# Antibody mutations against sulfurtransferase TusA

The target is sulfurtransferase TusA from Actinomycetes.

Target sequence: MTGPDEVTRPAAPTAPAEVLDCRGQRCPLPVIGLARRLPELPVGAVLRVLADDPAAAVDIPAWCRMRGQEFVAAHSEGPGYEVRRTH

Starting antibody Fv, numbered sequentially along each chain: VH: EVQLVESGGGLVQPGGSLRLSCAASGFTFSDYYMNWVRQAPGKGLEWVGEISKPKYGSTTHYAESVKGRFTISRDDSKNSLYLQMNSLKTEDTAVYYCARYLFIMTPLGITTFGLDPWGQGTTVTVSS VL: DIVMTQTPLSLSVTPGQPASISCKSSQSLSDEYISGMLNWVLQKPGQSPQRLIYEVSNRASGVPDRFSGSGSGTDFTLKISRVEAEDVGVYYCMQWYSNFTFGQGTKLEIK

The predicted pose of the binder on its target:
């Protein structure tokens, strides 16, 4: 079995992505939600945080640095921030 | 020592305008959200609005009762917070307090300490 | 907006006796991951408001240990184990979960 589908669908070691919707919340609520939800996910999982308060663009990366978690991305098209649990 | 001092209160007729100031000292003003809270004579506390830090764009939010009439601004070079009040109504008669919103992000988490400190207040009277 | 309802609105206490103030919100002050956005504020006669309890149960600096806060969801309580004359004033709960709103206040008096 050597088709392209086998290359694209191995058993993934990463936990499934999850979305935490914090739109409409003001600082510091999105970061509090992030800080409480991320430890409930397996190590290696990615949590996508939706937040439209401009403060989140500063606070989420800062929280990741402070807690030793990985800030993966900020989405240019929407209010999404991706954080990976590393430990 | 951390202090907030309001000024600019006075007597104004309905439909008039007034600008309140809040002078801050003893802390790095630009690191904090600032709030206005009012208290009508013999009544409880009512939140008026907030302004975020300059690095967050100094965005504002208002109570529905003042939205469109009141504008909060800040001048971080002067450690000053302002409340511009337009189209004043008799219902706006109150003591107006400024207050600092204190929250701290640490490696152990985020703690929201609430409004601390509060100023002494300045009185606005809206009367014919 | 979340409505905060305090009971009682007035409380007269013999010195040395306990006092208890209830604060109820019209909506839960928590969701799956966010809670604890409930503070208590004290306004002593002729003074500005001052912070008393933050995040439901934590005493502000300088607040005696006879003050305690508790609760979750929609139901919160401030307790004073032994009321002293200096405790006179109006107590407000306030929520930060969605906008900022205050309870009506509870006036504490000594009888």

All structures and binding changes here are computed rather than measured, and reflect how a model judges each variant's interface.

## Heavy-chain Pro107→Lys

What's the predicted binding verdict on heavy-chain Pro107→Lys?

Prediction: Indifferent, with no real change. This CDR-H3 mutation trades a rigid ring for a flexible, positively charged side chain, but neither version can be placed reliably on the target. The starting design remains the reference, on which each new design is built and against which it is judged.

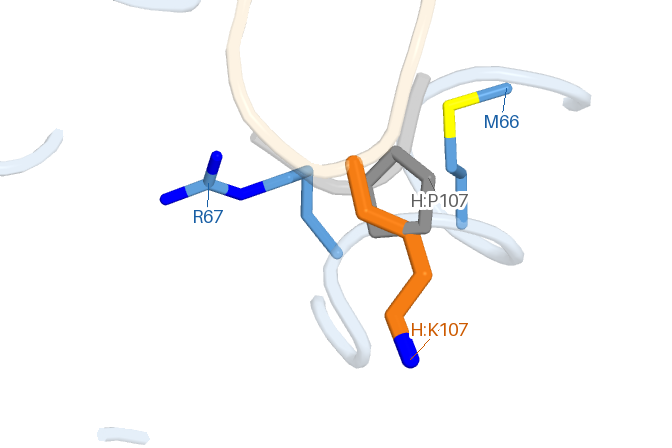
Heavy-chain Pro107→Lys, with the old side chain in gray, the new one in orange, and target Met66 and Arg67 in blue. These views use one predicted model apiece and draw its polar contacts as dashes; the discussion ignores those that don't recur across predictions.

## Heavy-chain Leu108→Trp + light-chain Tyr33→Asp

Does heavy-chain Leu108→Trp + light-chain Tyr33→Asp weaken or strengthen modelled binding?

Prediction: Neither; it's steady. CDR-H3 gains a bulky ring, while CDR-L1 swaps one for a negative charge. The antibody's placement is uncertain before and after, leaving no contacts to interpret. Neither mutation is kept.

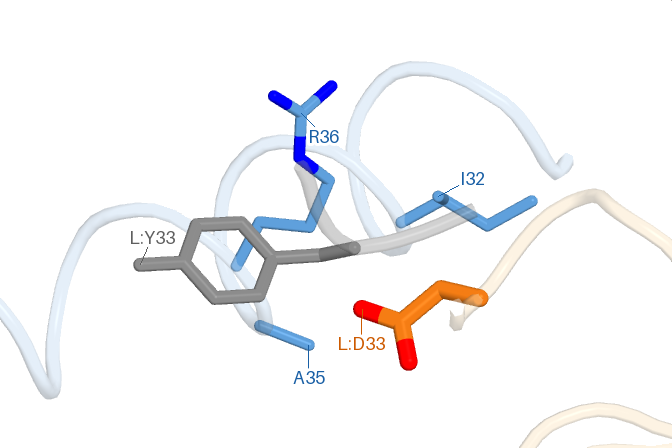
Light-chain Tyr33→Asp with target Ile32, Ala35 and Arg36, the old binder overlaid on the new pose.

## Heavy-chain Tyr101→Asp

If heavy-chain Tyr101→Asp were made, would you expect a stronger or weaker binder?

Prediction: Weaker. A short acidic side chain replaces an aromatic one in CDR-H3. Neither design has a dependable pose, so contacts cannot explain the decline. The reference keeps its tyrosine.

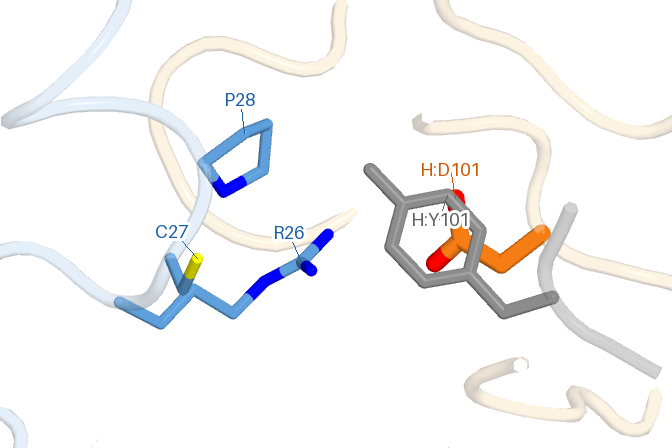
Heavy-chain Tyr101→Asp with target Arg26, Cys27 and Pro28.

## Heavy-chain Tyr56→Ile + light-chain Tyr33→Trp

What's the computed verdict on heavy-chain Tyr56→Ile + light-chain Tyr33→Trp?

Prediction: Indifferent, with binding much as before. Unlike the reference, this design does adopt a defined pose. Heavy-chain Ile56 in CDR-H2 rests against target Ala55 and Val58, while light-chain Trp33 lies against target Leu20, Arg36 and Arg37 and hydrogen-bonds to Glu40. These plausible contacts bring no clear advantage, and the reference stands.

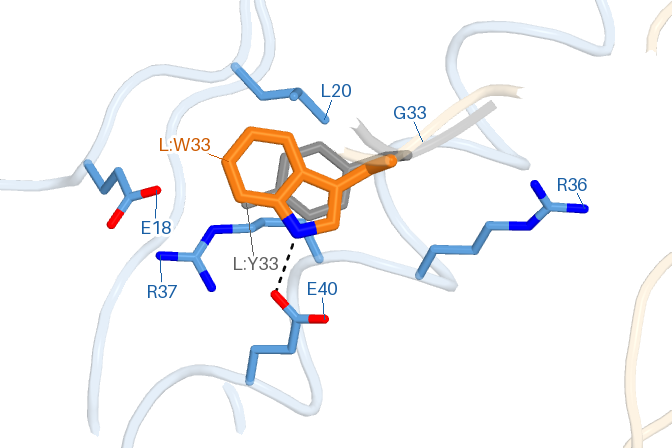
Light-chain Tyr33→Trp with target residues including Leu20, Arg36, Arg37 and Glu40.

## Heavy-chain Met105→Glu + Pro107→Leu

Does heavy-chain Met105→Glu + Pro107→Leu weaken or strengthen predicted binding?

Prediction: It weakens binding. The pair puts a charge in place of a hydrophobic CDR-H3 side chain and removes proline's backbone restraint. With no trustworthy pose for either design, the cause is unresolved. Both mutations are dropped.

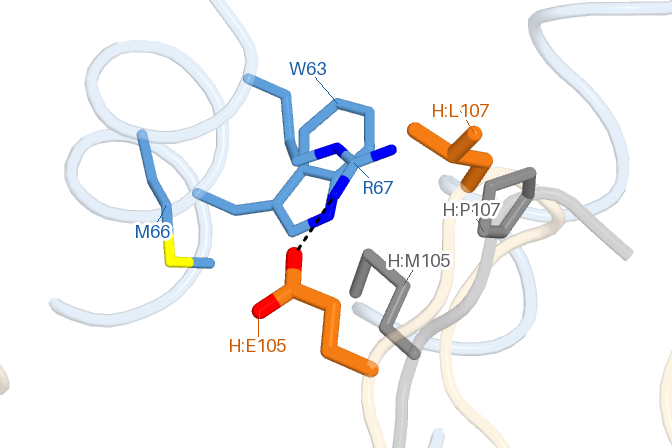
Heavy-chain Met105→Glu + Pro107→Leu with target Trp63, Met66 and Arg67, the old binder overlaid on the new pose.

## Light-chain Glu32→Lys + Ser35→Asp

If light-chain Glu32→Lys + Ser35→Asp were made, would you expect a stronger or weaker binder?

Prediction: Much stronger. With these CDR-L1 mutations, an uncertain placement gives way to a defined pose. Light-chain Lys32 makes no consistent target contact, and Asp35 only grazes target Arg36.

Relocating the loop's negative charge may suit a target helix that carries Arg36, Arg37 and Glu40. Still, such sparse contacts do not explain so large a gain, and neither mutation can be credited alone. This design becomes the reference.

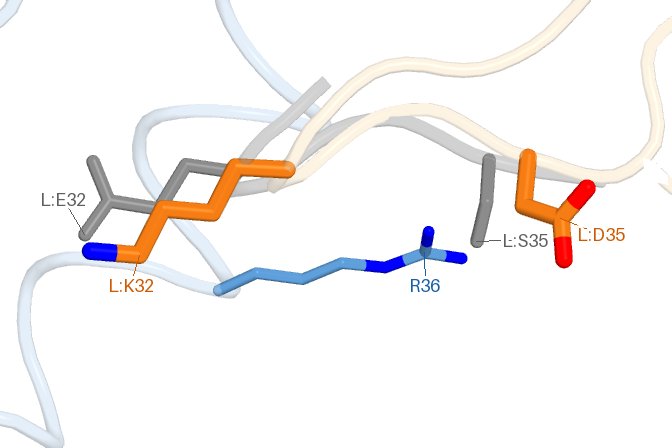
Light-chain Glu32→Lys + Ser35→Asp with target Arg36.

## Heavy-chain Lys55→Ile + light-chain Ile34→Ser

What's the predicted binding verdict on heavy-chain Lys55→Ile + light-chain Ile34→Ser?

Prediction: Indifferent, with little change. In CDR-H2, heavy-chain Lys55 leans on target Val58, which isoleucine scarcely reaches. In CDR-L1, light-chain Ile34 sits against target Leu29 and Ile32, whereas serine merely brushes them and Arg36.

Nearby, light-chain Asp31 gains a hydrogen bond to target Gln25, and light-chain Tyr33 trades its contacts with target Glu40 for packing against Gly33. Gains and losses may cancel. The reference is unchanged.

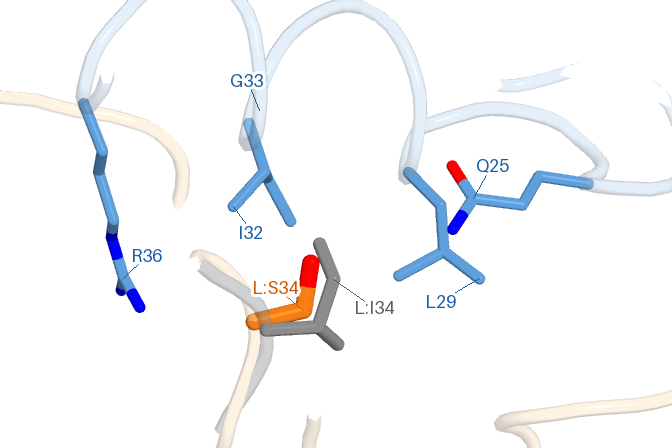
Light-chain Ile34→Ser with target Gln25, Leu29, Ile32, Gly33 and Arg36.

## Heavy-chain Tyr33→Val + Tyr56→Trp

Does heavy-chain Tyr33→Val + Tyr56→Trp weaken or strengthen modelled binding?

Prediction: It weakens binding greatly. In the reference, heavy-chain Tyr33 in CDR-H1 meets target Cys27. Heavy-chain Tyr56 lies along the target's helical Ala55, Val58 and Asp59, hydrogen-bonding to the last.

The mutant can no longer be placed reliably. Valine has less reach, and tryptophan is bulkier and lacks the hydroxyl, so either could contribute. Both tyrosines stay.

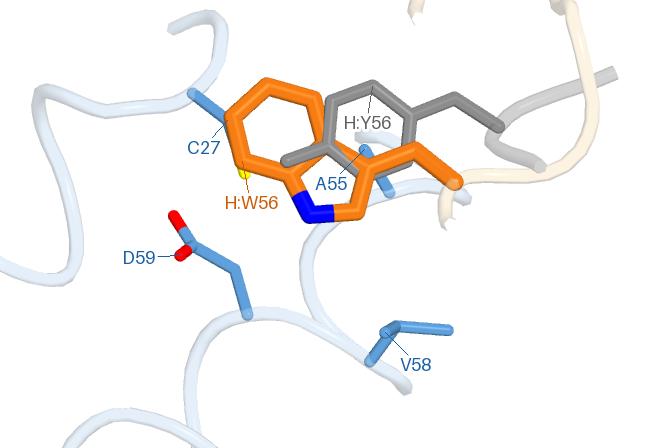
Heavy-chain Tyr56→Trp with target Cys27, Ala55, Val58 and Asp59.

## Light-chain Trp96→Leu

If light-chain Trp96→Leu were made, would you expect a stronger or weaker binder?

Prediction: Stronger. The CDR-L3 tryptophan presses against target Pro28 and Leu29, while leucine has no persistent target contact. The backbone hydrogen bond between heavy-chain Pro107 and target Arg67 also disappears.

These losses do not explain the improvement, though a smaller side chain might ease crowding between the antibody's loops. Leucine is carried into the new reference.

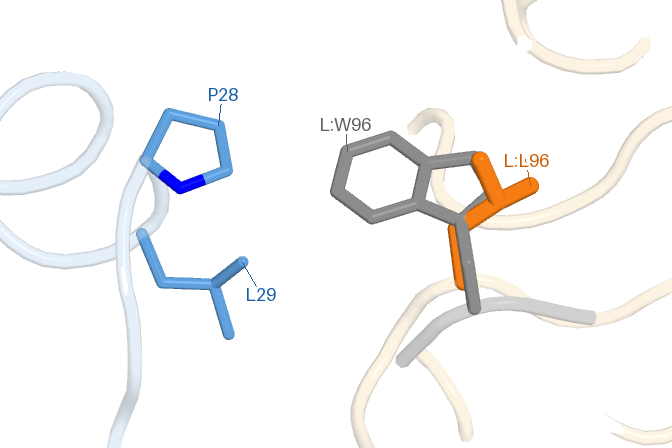
Light-chain Trp96→Leu with target Pro28 and Leu29.

## Heavy-chain Thr112→Val

What's the computed verdict on heavy-chain Thr112→Val?

Prediction: Indifferent, with comparable binding. Both of these similarly sized CDR-H3 side chains skim target Pro28 and Ile32, suggesting that threonine's hydroxyl matters little.

Elsewhere, heavy-chain Tyr56 picks up target Cys27, heavy-chain Pro107 regains its backbone hydrogen bond to target Arg67, and heavy-chain Tyr101 loses its packing against target Pro28. The reference retains threonine.

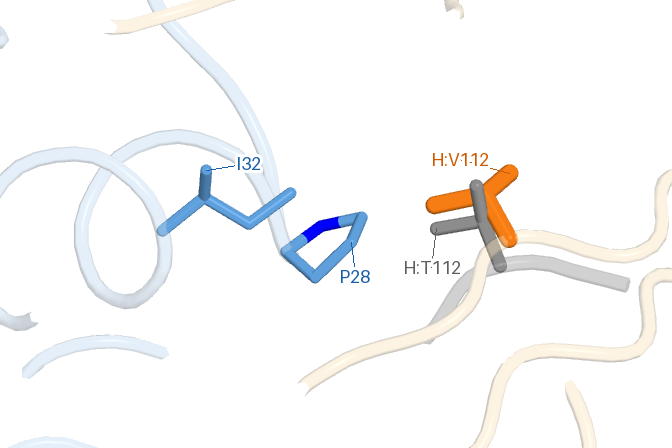
Heavy-chain Thr112→Val with target Pro28 and Ile32.

## Light-chain Asp35→Asn

Does light-chain Asp35→Asn weaken or strengthen predicted binding?

Prediction: It weakens binding. In the current reference, light-chain Asp35 forms a salt bridge with target Arg36. Asparagine offers only a hydrogen bond, and new packing between heavy-chain Thr112 and target Pro28 does not compensate.

Because aspartate and asparagine are nearly the same shape, the comparison suggests that the negative charge itself is useful opposite this arginine. Aspartate stays.

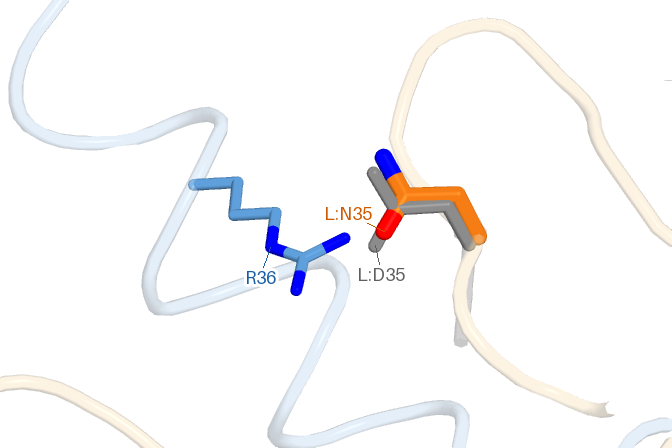
Light-chain Asp35→Asn with target Arg36.

## Heavy-chain Phe103→Asp + light-chain Tyr97→Leu

If heavy-chain Phe103→Asp + light-chain Tyr97→Leu were made, would you expect a stronger or weaker binder?

Prediction: Much weaker. Heavy-chain Phe103 in CDR-H3 rests on target Cys27 and Pro28, which aspartate hardly reaches. Light-chain Tyr97 in CDR-L3 sits against target Leu29, whereas leucine only grazes Gly24, Gln25 and Leu29.

Heavy-chain Ile110 also loses its packing against target Ile32, although light-chain Lys32 gains a salt bridge to target Glu40. Looser packing and a charge beside a nonpolar patch probably outweigh that gain, but each mutation's share is unknown. Neither is kept.

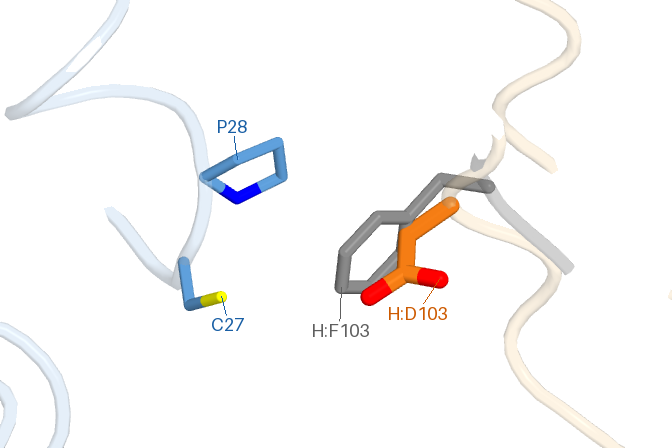
Heavy-chain Phe103→Asp with target Cys27 and Pro28, the old binder overlaid on the new pose.

## Light-chain Tyr33→Asn + Met37→Trp

What's the predicted binding verdict on light-chain Tyr33→Asn + Met37→Trp?

Prediction: Unfavorable, with far weaker binding. Light-chain Tyr33 nestles against target Leu20, Arg36, Arg37 and Glu40. It also hydrogen-bonds to Arg37 and Glu40 and makes a backbone hydrogen bond with Arg36. Light-chain Met37, also in CDR-L1, just brushes target Leu29 and Ile32.

The mutant has no dependable pose. Losing the tyrosine's network, adding tryptophan's bulk, or both could be responsible. The reference stands.

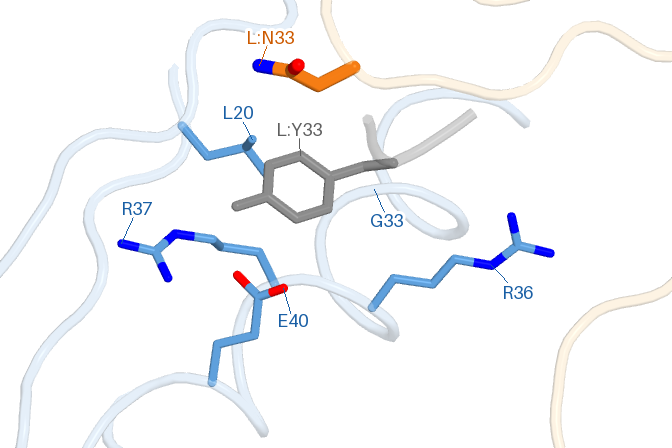
Light-chain Tyr33→Asn with target Leu20, Gly33, Arg36, Arg37 and Glu40, the variant overlaid on the earlier design's pose.

## Heavy-chain Phe103→Leu + Ile110→Val

Does heavy-chain Phe103→Leu + Ile110→Val weaken or strengthen modelled binding?

Prediction: It strengthens binding. Heavy-chain Leu103 keeps phenylalanine's packing against target Pro28 but gives up Cys27. Heavy-chain Val110 meets target Pro28, Val31 and Ile32, just as isoleucine does. Heavy-chain Thr112 now settles against target Pro28, while heavy-chain Tyr101 loses that contact.

Smaller side chains that remain hydrophobic may let CDR-H3 fit this patch better, though neither mutation is tested alone. Both enter the new reference.

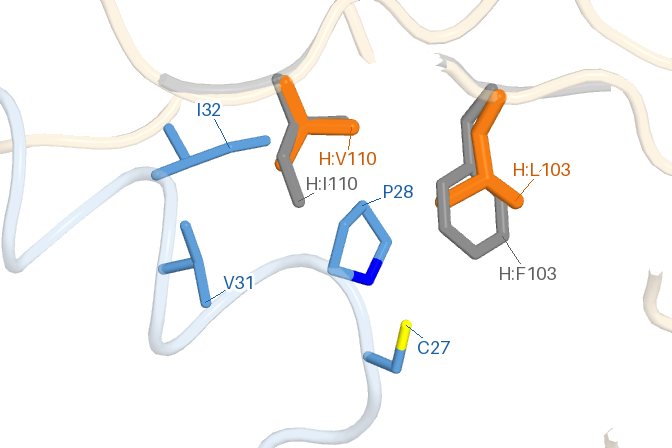
Heavy-chain Phe103→Leu + Ile110→Val with target Cys27, Pro28, Val31 and Ile32.

## Light-chain Met37→Ile

If light-chain Met37→Ile were made, would you expect a stronger or weaker binder?

Prediction: Weaker. In this reference, the methionine packs against target Leu29, which the shorter, branched isoleucine only skims. Light-chain Lys32 also comes close to the similarly charged target Arg37, and light-chain Tyr33 loses its packing against target Glu40. Methionine's reach and flexibility may help seat CDR-L1, and it is retained.

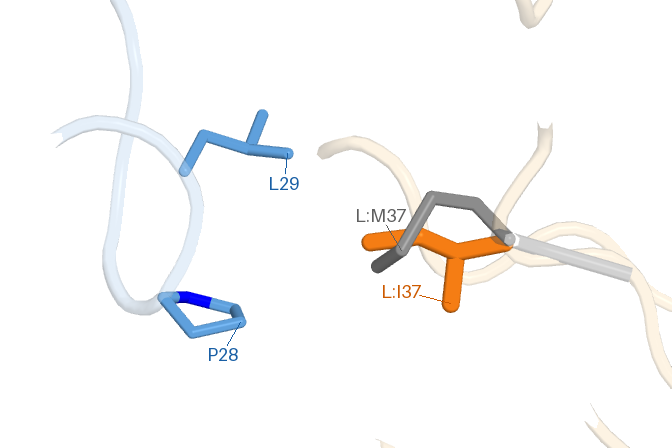
Light-chain Met37→Ile with target Pro28 and Leu29.

## Light-chain Tyr33→Lys + Ser98→Val

What's the computed verdict on light-chain Tyr33→Lys + Ser98→Val?

Prediction: Unfavorable, with much weaker binding. Lysine preserves the backbone hydrogen bond with target Arg36, but loses tyrosine's packing and its hydrogen bonds to target Arg37 and Glu40. At light-chain position 98 in CDR-L3, serine and valine both touch target Arg26 only lightly.

The contacts point to the lost tyrosine as the likelier cause, although the pair does not isolate it. Neither mutation is kept.

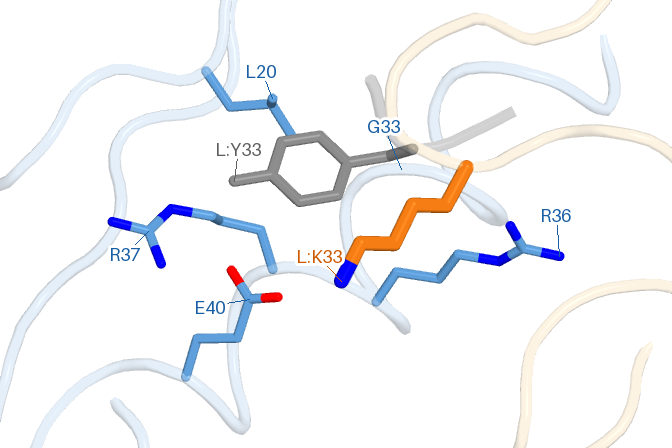
Light-chain Tyr33→Lys with target Leu20, Gly33, Arg36, Arg37 and Glu40.

## The best-ranked design

The overall best carries heavy-chain Phe103→Leu + Ile110→Val and light-chain Glu32→Lys + Ser35→Asp + Trp96→Leu. It has a confidently modelled interface and is predicted to bind far better than the starting design.

Its sequence: VH: EVQLVESGGGLVQPGGSLRLSCAASGFTFSDYYMNWVRQAPGKGLEWVGEISKPKYGSTTHYAESVKGRFTISRDDSKNSLYLQMNSLKTEDTAVYYCARYLLIMTPLGVTTFGLDPWGQGTTVTVSS VL: DIVMTQTPLSLSVTPGQPASISCKSSQSLSDKYIDGMLNWVLQKPGQSPQRLIYEVSNRASGVPDRFSGSGSGTDFTLKISRVEAEDVGVYYCMQLYSNFTFGQGTKLEIK

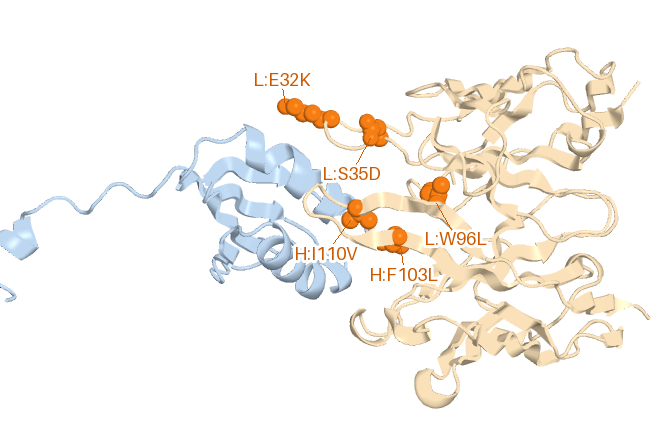
The whole final complex, with the target in pale blue, the antibody in pale orange, and side chains that differ from the start as orange spheres.

## What TusA wants from a binder

At the target's charged helical patch of Arg36, Arg37 and Glu40, the predictions favor a tyrosine at light-chain 33, which combines packing with hydrogen bonds. They also favor a negative charge at light-chain 35, a preference directly supported by a single mutation.

Around target Cys27, Pro28, Leu29, Val31 and Ile32, they favor nonpolar packing. Modestly sized heavy-chain Leu103, Val110 and Thr112 gather at target Pro28, with heavy-chain Tyr33 against target Cys27. Light-chain Ile34, Met37 and Tyr97 cover target Leu29. Bigger is not always better: at light-chain 96, leucine outranks tryptophan despite making less contact.

Along the target helix from Ala55 to Met66, the favored design uses heavy-chain Tyr56 for packing and a hydrogen bond to target Asp59. Heavy-chain Met105 stretches across target Asp59, Ala62, Trp63 and Met66, while heavy-chain Thr106 and Pro107 make backbone hydrogen bonds with target Trp63. The target's loop residue Arg26 forms a salt bridge with heavy-chain Glu50 and hydrogen bonds with heavy-chain His61 and light-chain Asn99, though no design varies these partners.

The predictions disfavor neutralizing light-chain Asp35, replacing light-chain Met37 with isoleucine, and placing aspartate at heavy-chain 101. With less certainty, because the evidence comes from paired mutations, they also disfavor acidic residues at heavy-chain 103 and 105 and the removal of interface tyrosines once a pose is established.